# A nanobody against a DUF5666 domain-containing protein

## The starting design

The starting design was a nanobody modelled against a DUF5666 domain-containing protein from Planctomycetota.

Target sequence: MPLPIAGEVEVTVTGSAPVSIHGDLYADLSVMVPGDEASTRTRVPVHVLPVGADGKHHLPGPGDRLVLRVLLGQVDGVRTPD

Starting nanobody: QVQLQESGGGLVQPGGSLRLSCAASGRTIRDYLVSWFRQAPGKEREFVAVATSDGSGDFYADSVQGRFTVSRDDAKNTVYLQMNSLKPEDTAVYYCAITPGDIPLADADYWGQGTQVTVSA

Co-folded model of the target and the binder:
């Protein structure tokens, strides 16, 4: 199981792309979990991505480290690691 | 059936500003997402910004955070990219694109020809 069913997991972004679904924006992220040999894909709504100093959500780039909050097998929150 | 035409590129010094325009013809763009991408020599095309149809969900690449602003003028069928605090790493050909359906923005069906932005000391 590449992501936990519930809990927080720190990942490194290996790729990202914006996607439009019914006019709403999502980020398709490829992420690497420590200890795994392959990246895992996950789709997150833009509104859960971290907010920058400009007050806006931004698309993470390769090499960025994130903590994903997973609930019921879905990412429902994203933050930068401490 | 839609034509996109970018303009406003040029040579600027670091710290400078440029405003790019993406004018569409052949179809009104008011109900579509309009994206900006850029491609530097030897690199893959990368997402820069997207202007949503209602203006409420504009979204940016992390690398341009706080420096670039996208806007639209639906009466002129045009989208703009205001680029401030330009850096040499912003040097690229900038493309606009229209995403008409539920697809990755990079897979858009309609692209402009590109406009060159060069940021050089």
């Amino acid at each position: 199981m590449p992501l936990p069913i519930a809990g927080e997991v720190e990942v490194t972004v290996t790729g990202s792309a914006p996607v439009s679904i019914h006019g709403d924006l999502y980020a398709d992220l490829s992420v690497m979990v420590p200890g795994d040999e392959a990246s895992t894909r996950t789709r997150v709504p833009v509104h859960v991505l971290p907010v920058g100093a400009d007050g806006k959500h931004h698309l993470p780039g390769p090499g960025d480290r994130l903590v994903l909050r997973v609930l019921l097998g879905q990412v429902d929150g994203v933050r930068t690691p401490d | 059936q839609v034509q996109l035409q970018e303009s406003g590129g040029g040579l600027v010094q670091p710290g400078g500003s440029l405003r790019l325009s993406c004018a569409a013809s052949g179809r009104t763009i008011r109900d579509y997402l309009v994206s900006w991408f850029r491609q530097a020599p030897g690199k893959e095309r990368e997402f820069v910004a997207v202007a949503t149809s209602d203006g409420s969900g504009d979204f940016y690449a992390d690398s341009v955070q706080g420096r670039f602003t996208v806007s639209r003028d639906d009466a002129k069928n045009t989208v703009y990219l205001q680029m401030n605090s330009l850096k040499p790493e912003d040097t690229a050909v900038y493309y606009c694109a229209i995403t008409p359906g539920d697809i990755p923005l990079a897979d858009a069906d309609y692209w402009g020809q590109g406009t060159q932005v060069t940021v050089s000391a």

All structures and binding effects here came from computation, not experiment. Residues are numbered sequentially along each chain.

The binder's CDR3 lay along a target strand: Ile103 and Leu105 formed backbone hydrogen bonds with target Ser20 and Pro18, respectively, while Asp102 reached target Ile21 and His22. In CDR2, Phe59 nestled among target Leu25, Val46, Leu49 and the His57–Leu59 loop, which the binder's framework also contacted.

Each candidate was compared with the reference, the best design up to that point.

## F59H and P104L

Swapping in F59H and P104L lowered predicted affinity. Binder Phe59 had filled a largely nonpolar patch, while Pro104 only grazed the target. Polar histidine may have suited that patch poorly, but the candidate could not be placed reliably.

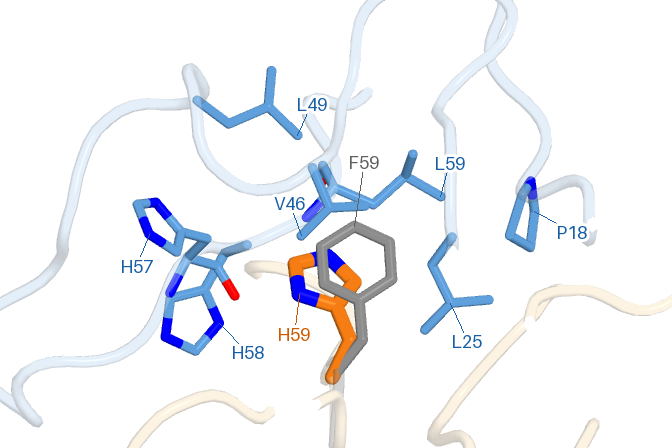
F59H overlaid on the earlier pose near target Leu25 and Val46, with the old side chain gray, the new orange and target residues blue. Dashes in these pictures mark polar contacts in a single prediction; the text follows the consensus of the predictions, so the two can differ.

## G101Q and L105Y

G101Q with L105Y was expected to hurt. Binder Gly101 had skimmed target Ser20, and Leu105 had fitted against target Pro18, Val19, Ser20 and Leu25. Both swaps added bulk, so crowding was plausible, though no dependable pose emerged.

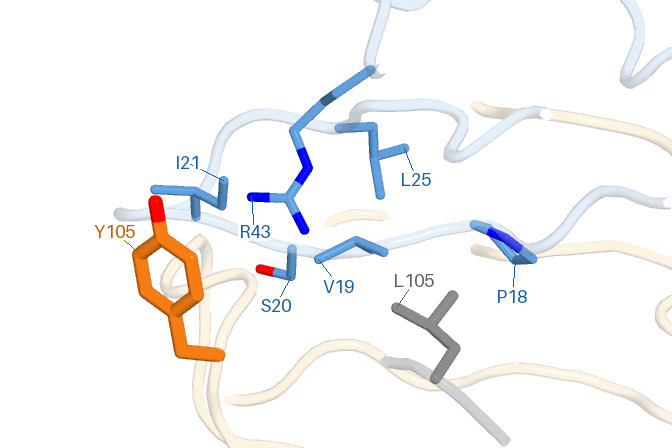
L105Y overlaid on the earlier pose, near target Pro18, Val19, Ser20 and Leu25.

## F59L

F59L was predicted to be beneficial and was carried forward. Leucine kept phenylalanine's contacts except target Leu49. Binder Tyr60 and Thr69 gained hydrogen bonds to target His57 and Lys56, respectively, although binder Asp62 lost one to target Leu59. The smaller hydrophobe perhaps let the framework settle against this loop.

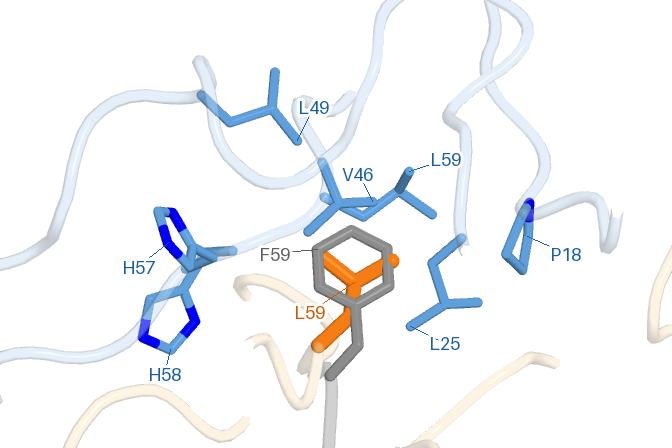
F59L among target Leu25, Val46, Leu49 and His57–Leu59.

## I103Q and L105Y

Predicted affinity was far lower with I103Q and L105Y. Both original residues had paired with the target strand through their backbones. The candidate's placement was uncertain, but a second setback involving Tyr105 cast suspicion on that ring.

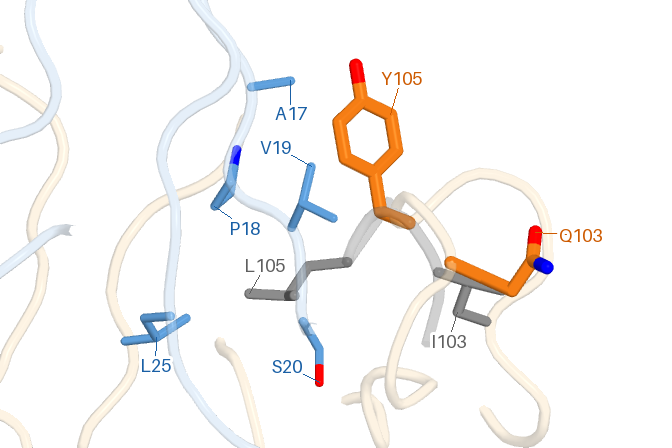
I103Q and L105Y overlaid on the earlier pose, along target Ala17–Ser20.

## G57S and P104Y

G57S plus P104Y was expected to help, and this candidate became the reference. Where proline had hardly reached the target, Tyr104 lay against target Ala17, Val19 and Asp28, hydrogen-bonding to the last. Binder Ser57 made only glancing contacts. The ring seemed the likelier contributor, though neither swap was tested alone.

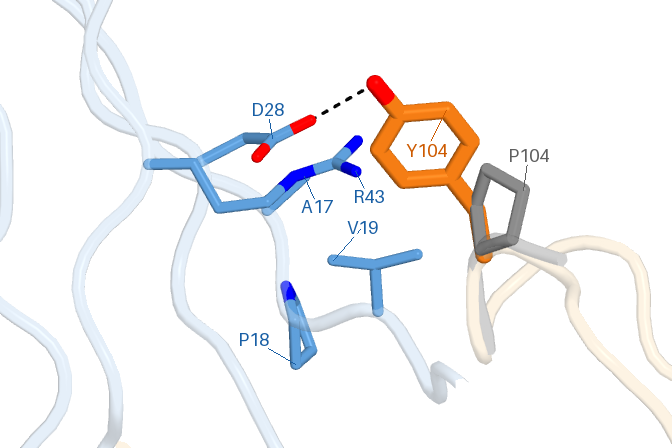
P104Y beside target Ala17, Val19 and Asp28.

## L105V

L105V was predicted to be deleterious. Valine kept the backbone bond to target Pro18 and added contact with Val19, while target Leu25 exchanged binder Leu59 for Leu33 as a partner. These small shifts did not clearly explain the loss.

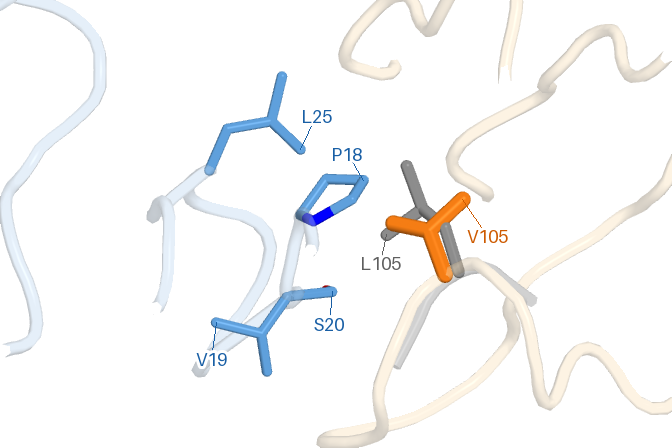
L105V near target Pro18, Val19 and Leu25.

## L59I and T99H

Together, L59I and T99H sharply lowered predicted affinity. Binder Ile59 lost target Leu25, and His99 lacked threonine's faint contact with target Ser20. Binder Gly101 also lost its hydrogen bond to Ser20, suggesting a loosened CDR3.

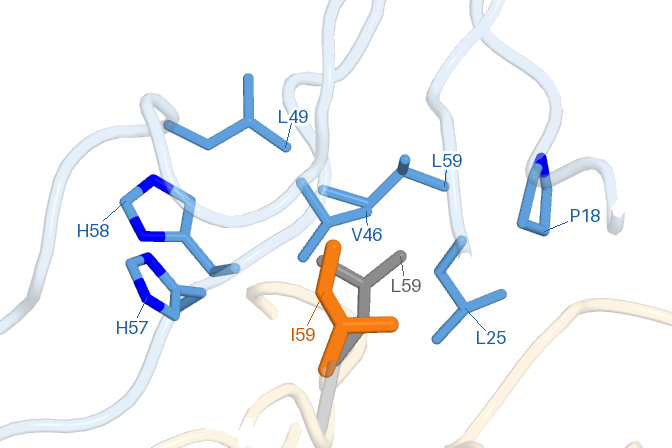
L59I near target Leu25, Val46 and His57–Leu59.

## S53L

S53L was predicted to be neutral and was not kept. Neither residue at this CDR2 position engaged the target consistently, so the added hydrophobic surface presumably had nothing to cover.

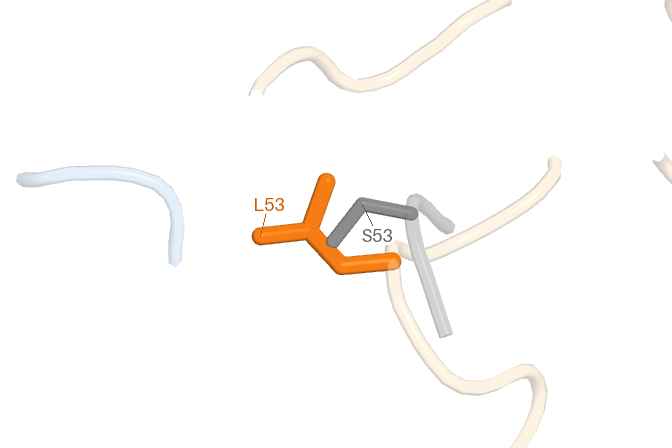
S53L, with no target residue near enough to draw.

## Y104M and L105Y

Y104M with L105Y was expected to hurt badly. Binder Met104 retained only target Val19. Tyr105 reached target Ala17 and hydrogen-bonded to Arg41, but gave up the backbone bond to Pro18. The new contacts apparently could not replace the lost strand pairing and ring packing.

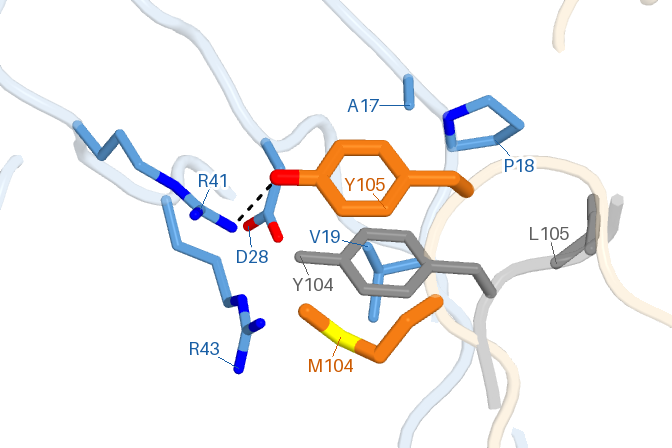
Y104M and L105Y near target Ala17, Val19 and Arg41, with the old binder overlaid on the new pose.

## I103K and Y104F

Predicted affinity was higher with I103K and Y104F, and both entered the reference. Binder Lys103 preserved the backbone bond to target Ser20. Phe104 covered the same target residues as tyrosine without hydrogen-bonding to Asp28, suggesting that the hydroxyl was dispensable. The contacts did not reveal which swap helped.

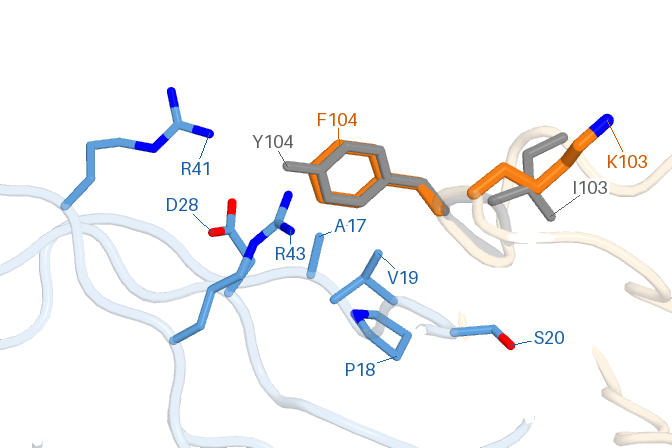
I103K and Y104F near target Ala17, Val19, Ser20 and Asp28.

## T52S

T52S left predicted affinity about the same, and the reference stood. Removing threonine's methyl group cost the contact with target Leu25, which apparently contributed little.

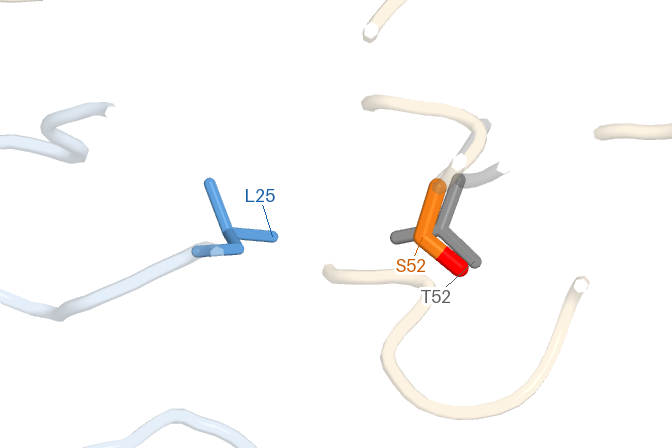
T52S beside target Leu25.

## K103R and F104S

The pair K103R and F104S was predicted to be deleterious. Binder Arg103 maintained the backbone bond to target Ser20, but Ser104 merely brushed target Pro18 and Val19. Losing the ring's broad contact was the likelier cause.

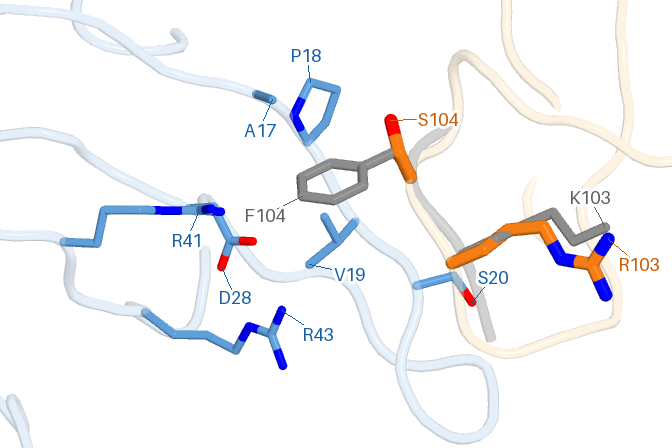
K103R and F104S near target Val19, Ser20 and Asp28.

## L59V and D102G

With L59V and D102G, predicted affinity fell steeply. Valine shortened the side chain that had reached target Leu25, and glycine removed the carboxylate that had bonded to the backbone of target His22. Either could have mattered; no trustworthy pose was available to judge.

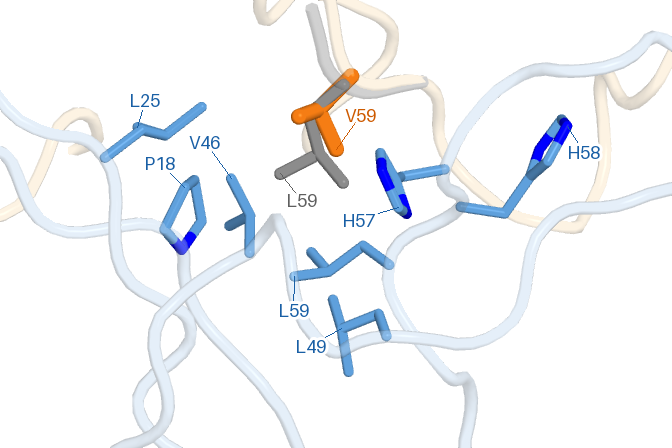
L59V near target Leu25, Val46 and His57–Leu59.

## L105V alongside Lys103 and Phe104

Repeated on the newer reference, L105V was predicted to be neutral and was not adopted. Valine held target Pro18 and Val19, including the backbone bond, but lost Ser20 and Leu25. The contrast with its earlier result suggested that its cost depended on neighbouring residues.

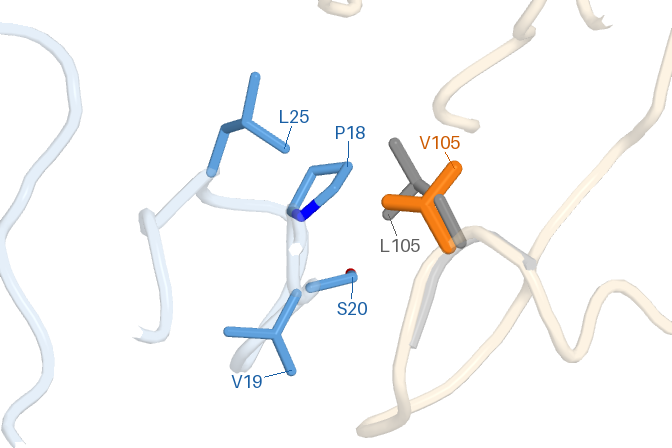
L105V beside target Pro18–Ser20 and Leu25.

## K103R and L105G

K103R and L105G were expected to hurt greatly. Both positions lost their backbone bonds to the strand, and binder Asp102 let go of target Ile21 and His22. Glycine probably removed an anchor, while binder Arg103 sat near target Arg43, where like charges could repel.

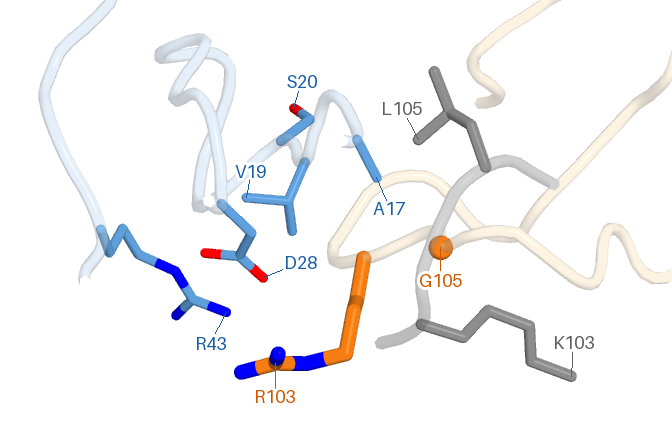
K103R and L105G near target Ser20 and Arg43, with the old binder overlaid on the new pose.

## T99V

T99V made little predicted difference and was left behind. Threonine and the similarly shaped valine both only grazed target Ser20, consistent with a peripheral role.

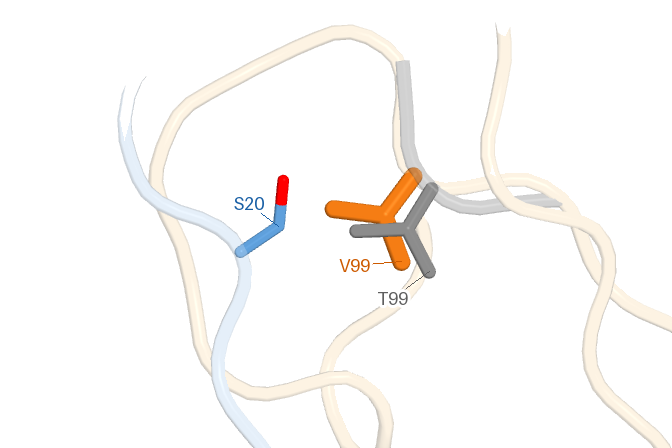
T99V beside target Ser20.

## D58E and L105D

Combining D58E and L105D was predicted to be strongly deleterious. Binder position 58 stayed marginal, whereas Asp105 lost all of leucine's steady contacts. A carboxylate is costly to bury and probably could not settle beside target Pro18, Val19 and Leu25.

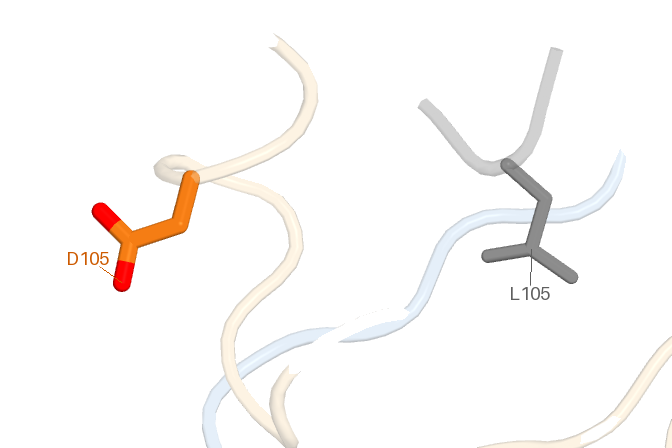
L105D, with the old binder overlaid on the new pose and no target residue near enough to draw.

## L59I

L59I alone gave far lower predicted affinity. Isoleucine again missed target Leu25, and binder Ala61 and Gly101 lost hydrogen bonds to target His58 and Ser20, respectively. Because leucine and isoleucine are isomers, the result pointed to shape: branching next to the backbone seemed to fit poorly.

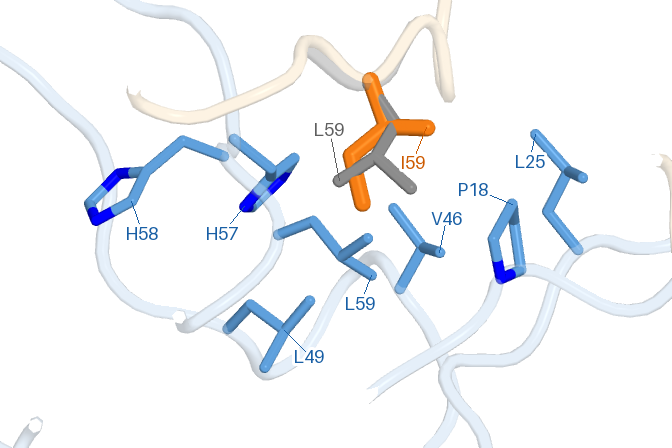
L59I among target Leu25, Val46 and His57–Leu59.

## The final design

The best design carried G57S, F59L, I103K and P104F. Its predicted affinity was far higher than the starting design's, and its interface was modelled with moderate confidence.

Final nanobody: QVQLQESGGGLVQPGGSLRLSCAASGRTIRDYLVSWFRQAPGKEREFVAVATSDGSSDLYADSVQGRFTVSRDDAKNTVYLQMNSLKPEDTAVYYCAITPGDKFLADADYWGQGTQVTVSA

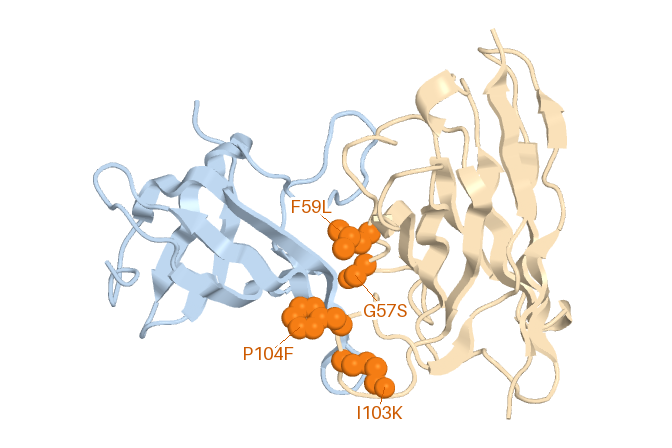
The final complex, with the target pale blue, the binder pale orange and side chains changed from the start as orange spheres.

## What this target wants

The predictions favored two anchoring regions. In the first, binder position 59 met target Leu25, Val46 and the His57–Leu59 loop, supported by framework hydrogen bonds. Leucine did better there than phenylalanine and much better than isoleucine; histidine and valine appeared only in unfavorable pairs.

In the second, binder positions 103 and 105 paired through their backbones with target Ser20 and Pro18, while Asp102 held target His22. The favored designs had an aromatic ring at 104, covering target Ala17, Val19 and Asp28, and leucine at 105, where valine was tolerated in only one setting. Binder Ser57 and Lys103 accompanied gains but were never isolated, and single swaps at 52, 53 and 99 changed little.

The predictions argued against branching next to the backbone at 59, removing the ring at 104, and placing tyrosine, glycine or aspartate at 105, although the last two lessons rested on paired swaps.